The binder covered an exposed β-strand of its target, a DUF192 domain-containing protein from Candidatus Nanopusillus sp., along with nearby loops and part of a helix. Every structure described here was computed, and each outcome reflects how a predicted interface was rated, with nothing measured.

Target sequence: MKKIVYWKGLNAIFGLMFKIPKENTLYVLDIGKRKKANIHTFFCLKNLDIFLLDEKLNIVEFYKNVKPFRIIFPKKEFRYIVEGVSVSFEDIEYIRNNFKI

Starting binder, an 87-residue miniprotein: MEEAVDDALDEMFKQLLERPSGPYLFYGVEGDQLVGRLGSRKPSIEEIEEVVERLVELRARHASDEEAARRFAERARRYLRELKRLQ

Modelled complex:
Amino acid sequence: MKKIVYWKGLNAIFGLMFKIPKENTLYVLDIGKRKKANIHTFFCLKNLDIFLLDEKLNIVEFYKNVKPFRIIFPKKEFRYIVEGVSVSFEDIEYIRNNFKI
Amino acid sequence: MEEAVDDALDEMFKQLLERPSGPYLFYGVEGDQLVGRLGSRKPSIEEIEEVVERLVELRARHASDEEAARRFAERARRYLRELKRLQ
Repeated sequence: MKKIVYWKGLNAIFGLMFKIPKENTLYVLDIGKRKKANIHTFFCLKNLDIFLLDEKLNIVEFYKNVKPFRIIFPKKEFRYIVEGVSVSFEDIEYIRNNFKI
Repeated sequence: MEEAVDDALDEMFKQLLERPSGPYLFYGVEGDQLVGRLGSRKPSIEEIEEVVERLVELRARHASDEEAARRFAERARRYLRELKRLQ
């Protein structure tokens, strides 16, 4: 099973900037409340799969294989960002089943 | 990219063939990027055909093996035939 790392506050703001994401790790970034926000991959070191989830951990939007130095302009509001080098729909279901909100 | 597009085709049709009602993730291609967004309605056959065409184009654009891209297109056509048969 993949490892889940949960970040909020400043750690969620910095995300994976200047970090080498581990292949077997799901990074859950909590932005504090449901809102629309832009997502960047500046100074990220690998392509990332990015899933945007609501407060109930349901998928509202996703972007696969996002290259470094890109900006994403989501169309939907979200509370959580799940990032990783490889994030599947099964991984999101695993998060939903193992994290209570 | 190639693996992500392959997975997207399979996941899209799994949701369409196995679920009688939504919500549905609407798959798409924006530039050179595979994306999806949650929708409340079932996509029409025409919308699904358009997405499949865009996925085939994206798969071919990033193909290192033309045979693999052709097999992807054939698999996509088989999925469409099955979906149309059930409609």

The binder's second strand paired with the target's, L34, G36 and L38 making backbone hydrogen bonds to target K64, F62 and V60, respectively. Its first strand and first helix reached target I59, F62, K64 and F89. Each variant was built on the best design so far, the working design, and compared with it.

The first variant combined M1Q, E11A and G36M. M1 had grazed target N65, E11 had rested against F89, and G36 had paired with F62. Predicted binding was much weaker. The binder could not be placed with confidence, and no single mutation could be blamed.

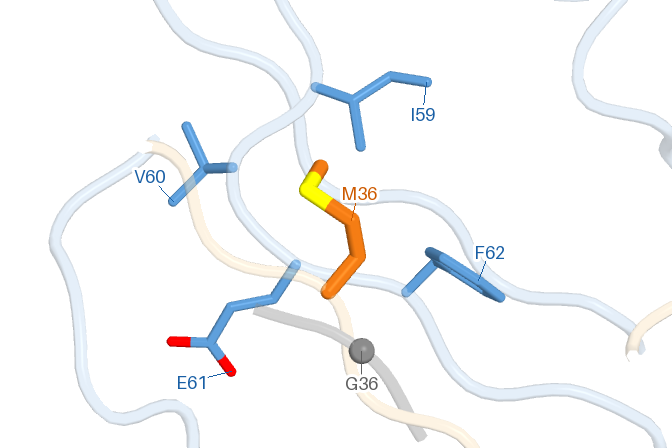
G36M beside target V60, E61 and F62, with the old side chain gray, the new one orange and target residues blue. These views use one predicted model apiece and draw its polar contacts as dashes; the discussion ignores those that don't recur across predictions.

Y27I, V35F and G36L came next. Y27 had lain against target F62 and F89, V35 against Y63, and G36 along the backbone of F62. The variant scored far below the working design and had no reliable pose. Lost aromatic packing or added bulk on the pairing strand could have been responsible.

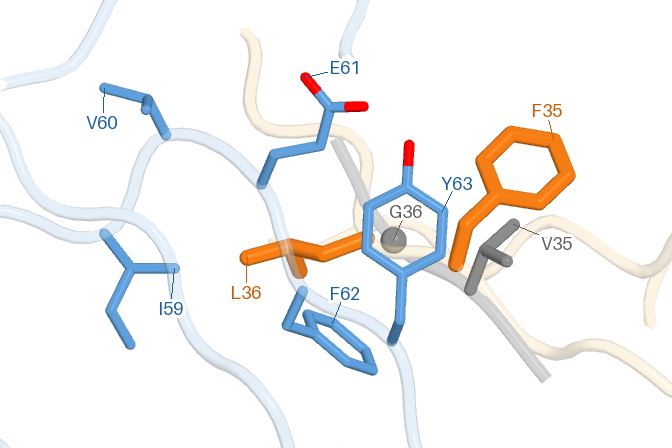
G36L and V35F laid onto the working design's pose, near target F62 and Y63.

L38A shortened a residue that touched target V60 and hydrogen-bonded through its backbone to V60 and K76. The prediction was essentially unchanged. Alanine kept all these contacts, suggesting that the backbone mattered more here than side-chain length.

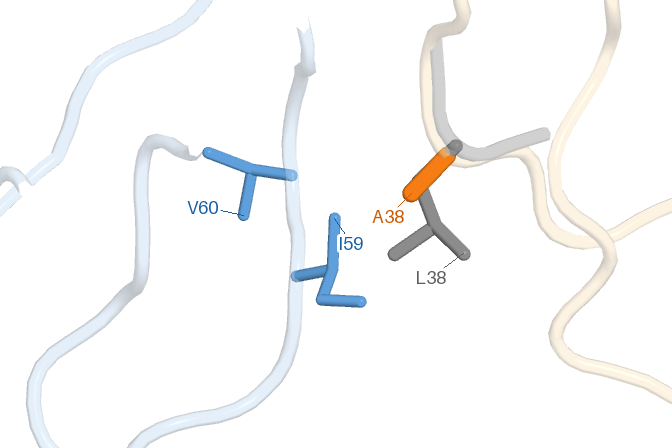
L38A beside target I59 and V60.

M1Q, Y27F and G36R together altered the residues meeting target N65, the F62 and F89 rings, and the F62 backbone. The variant came out far behind in the prediction. Its placement was uncertain, and the three effects could not be separated.

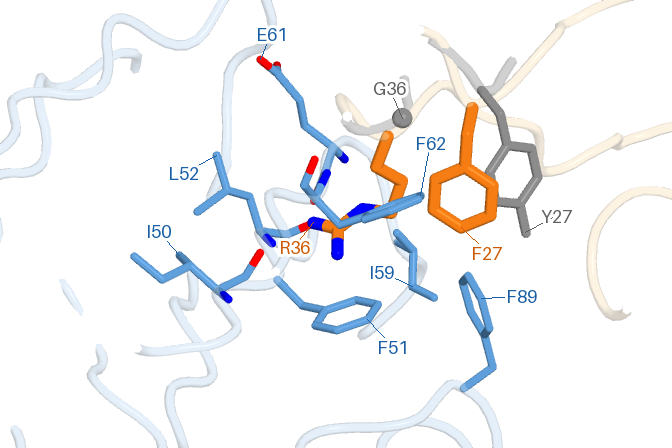
G36R and Y27F laid onto the working design's pose, near target I59, F62 and F89.

R37K exchanged one positive side chain for another. The arginine had formed a salt bridge with target E61, hydrogen-bonded to Y63 and lain against the like-charged K75. Predicted binding became much weaker, and no dependable pose emerged. Charge alone was apparently insufficient: arginine's flat guanidinium group can bridge partners that lysine's single amino group may not reach together.

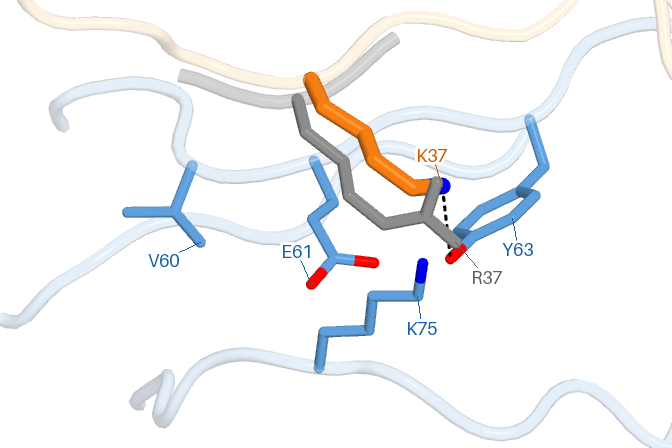
R37K among target E61, Y63 and K75.

L25E put a carboxylate where leucine had nestled against target I59. It scored far below the working design. There was no trustworthy structure to inspect, but shielding a charge from water in a hydrophobic patch is usually costly.

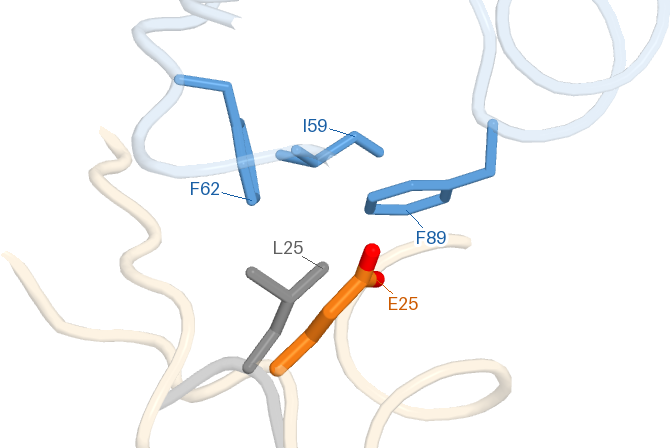
L25E near target I59, F62 and F89.

G36A added only a methyl group to the glycine paired with target F62. Predicted binding was weaker, and the pose was uncertain. Glycine lying across from an aromatic residue in a β-sheet often leaves room for the ring, and even a methyl may have intruded on that space.

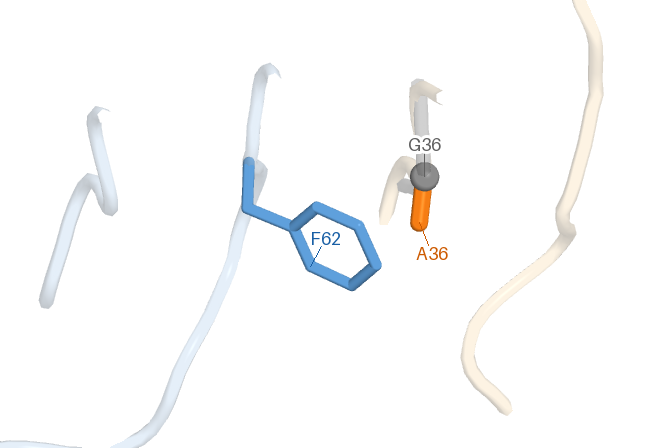
G36A opposite target F62.

Q33T replaced a glutamine that hydrogen-bonded to the backbone of target K64. The variant came out far ahead in the prediction and became the working design. Threonine packed against target Y63 and bonded to the backbone of N65, while binder D32 gained a backbone hydrogen bond to N65. Being β-branched, threonine favors strands, and it probably steadied this end of the pairing.

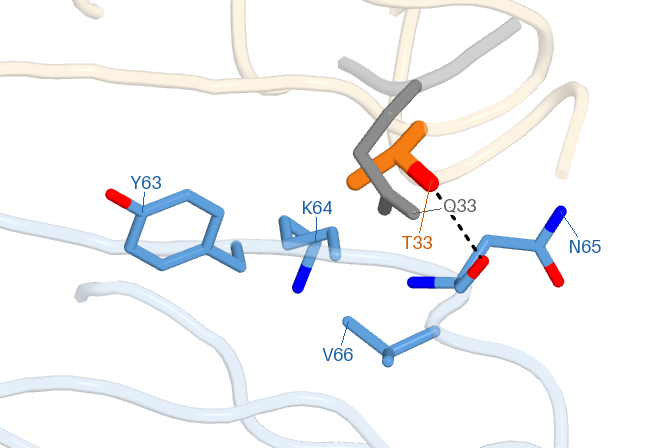
Q33T alongside target Y63, K64 and N65.

G36K introduced a long, charged side chain at the glycine facing target F62. Predicted binding was much weaker. No convincing pose was found; crowding was again a plausible cause, perhaps compounded by the charge.

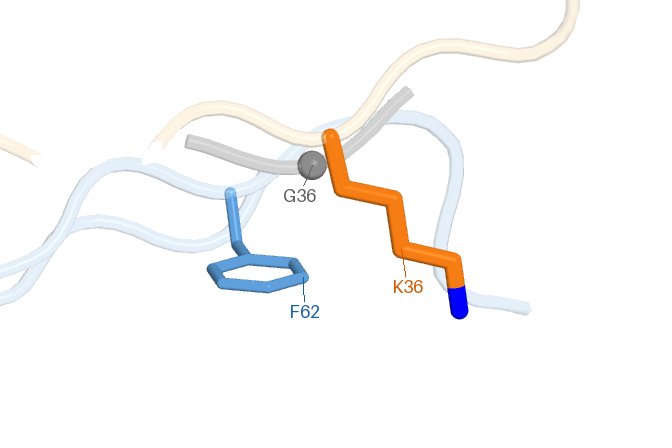
G36K opposite target F62.

G36M, now alone, gave the same partner of target F62 a flexible, nonpolar side chain. It scored below the working design. Methionine kept the backbone bond and touched F62, and binder R37 gained packing against Y63. However, binder E11 and Y27 lost contact with target F89, and L25 with I59. The added side chain seemed to wedge the surfaces apart.

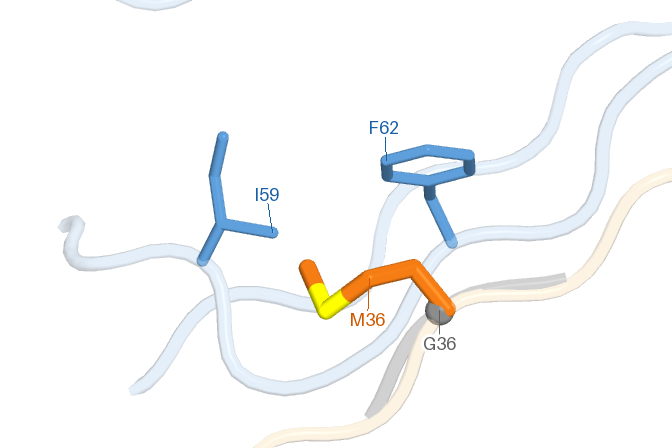
G36M beside target I59 and F62.

L25V, T33S and G36A were then combined. L25 had touched target I59, T33 had engaged Y63 and N65, and G36 had paired with F62. The variant fell far behind in the prediction, with no reliable placement. G36A had already been unfavorable alone, and trimming the other two side chains may have cost further packing.

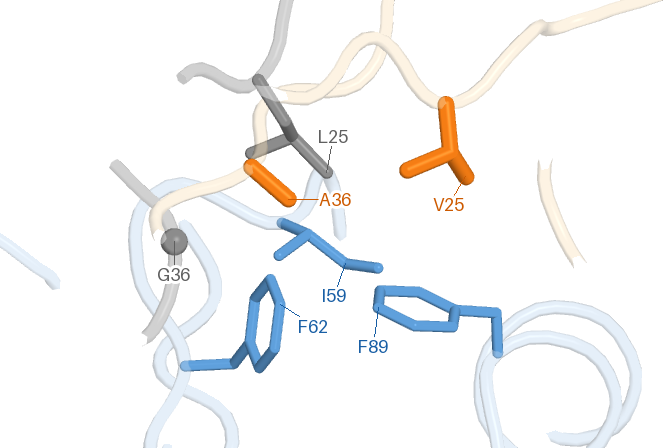
G36A and L25V near target I59, F62 and F89.

Y27F, on its own, removed the hydroxyl from the ring lying against target F62 and F89. Predicted binding was much stronger, and the mutation was carried forward. Both aromatic contacts remained. Binder D7 gained a salt bridge to target K64, packing against S88 and a hydrogen bond to the F89 backbone, although L34 lost a contact with F62. A wholly nonpolar ring probably suited this patch better and let the first helix settle against the target.

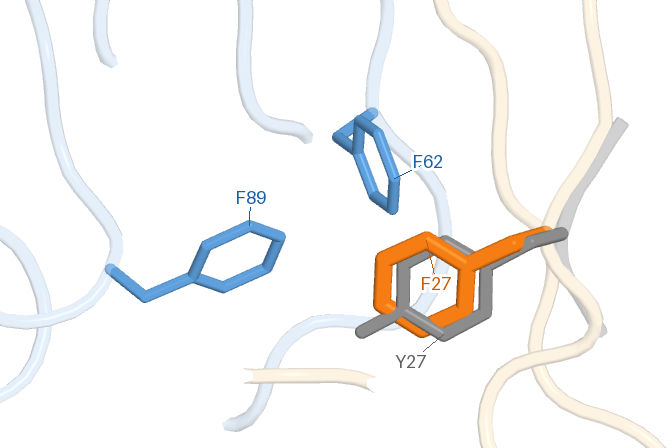
Y27F against target F62 and F89.

The next variant carried M12Y, L34I and G39K. Neither M12 nor G39 had touched the target consistently, whereas L34 had packed against K64 and paired with its backbone. It scored above the working design and replaced it. I34 kept the backbone bond but packed against F62 instead, and binder D7 now packed against K64. Y12 and K39 made no lasting contact. Isoleucine's fit was a plausible explanation, but no variant isolated it.

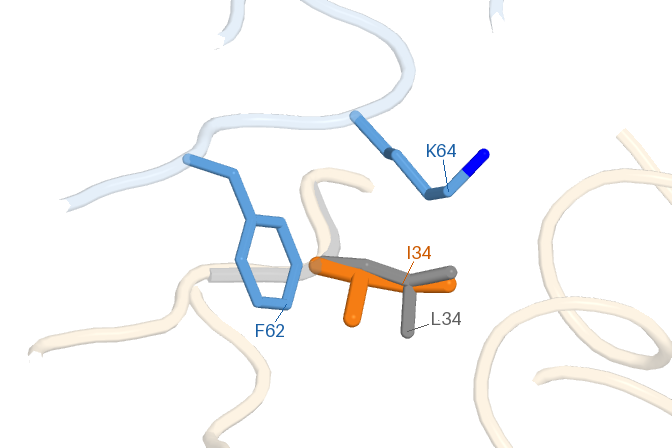
L34I between target F62 and K64.

L38Y placed a large ring at the leucine that touched target V60 and bonded to V60 and K76. The prediction put it far behind. Tyrosine kept the K76 bond but lost V60 and leaned on I59. Binder L25, F27 and T33 lost their packing against I59, F89 and Y63, respectively, though D32 gained a salt bridge to target K67. The ring apparently displaced L25 and shifted the whole interface.

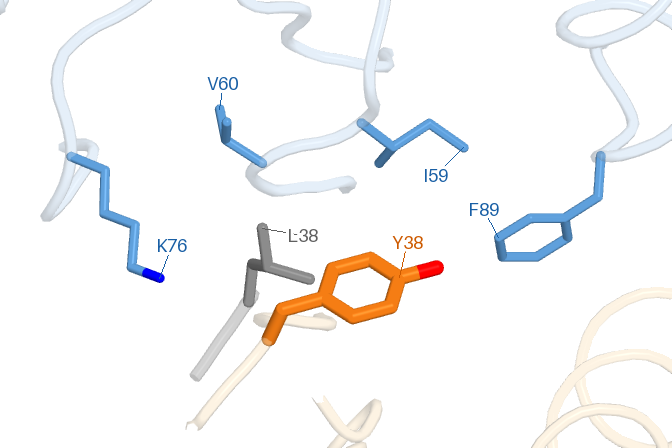
L38Y near target I59, V60, K76 and F89.

L38V tried a smaller, branched residue against the same target V60 and K76. It scored about level with the working design and was not kept. Like alanine, valine preserved the leucine's contacts, consistent with a position that tolerated shrinking.

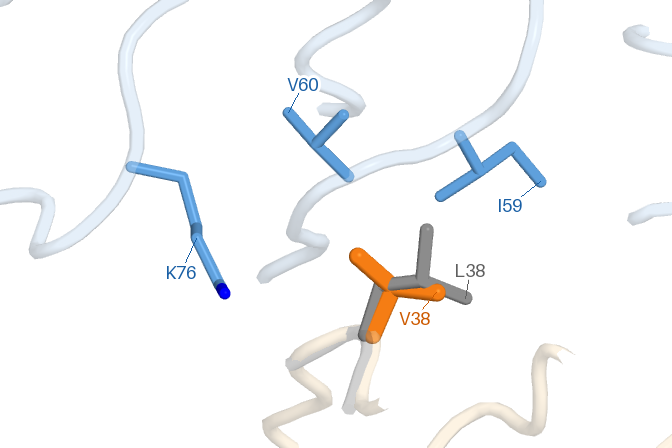
L38V beside target I59, V60 and K76.

E11Y, S40E and I48V were made together; of the old residues, only E11 had steadily touched the target, at F89. Predicted binding hardly moved, and the working design stayed. Y11 also lay against F89, with no evident benefit, while E40 and V48 made no persistent contact.

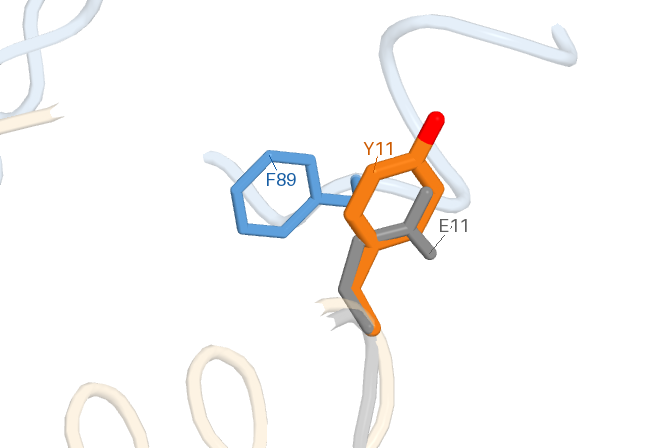
E11Y against target F89.

The best design overall carried M12Y, Y27F, Q33T, L34I and G39K. It scored far above the starting binder, and its interface was predicted with confidence.

Final sequence: MEEAVDDALDEYFKQLLERPSGPYLFFGVEGDTIVGRLKSRKPSIEEIEEVVERLVELRARHASDEEAARRFAERARRYLRELKRLQ

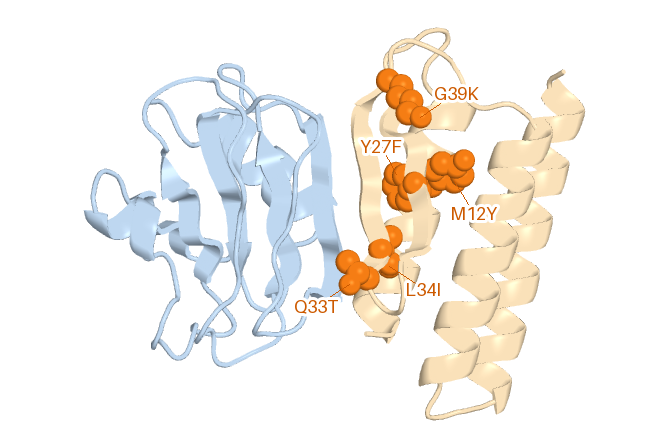
The final complex, with the target pale blue, the binder pale orange and side chains that differ from the start as orange spheres.

The predictions favored a binder that paired closely with the target's strand, through backbone bonds from binder positions 34, 36 and 38 to K64, F62 and V60. Glycine was preferred at 36, where every replacement tried came out behind. Position 38 accepted alanine, valine or leucine, but not a bulky tyrosine. Threonine at 33 suited target Y63 and N65, with V35 also covering Y63, and arginine at 37 served E61 better than lysine did.

The hydrophobic patch of target I59, F62 and F89 was best matched by nonpolar binder residues: leucine at 25, phenylalanine at 27 and, less certainly, isoleucine at 34. Binder D7 complemented target K64 at its rim. The features to avoid, by these predictions, were a negative charge at 25, a hydroxyl on the ring at 27, and any bulk that held the paired strands apart.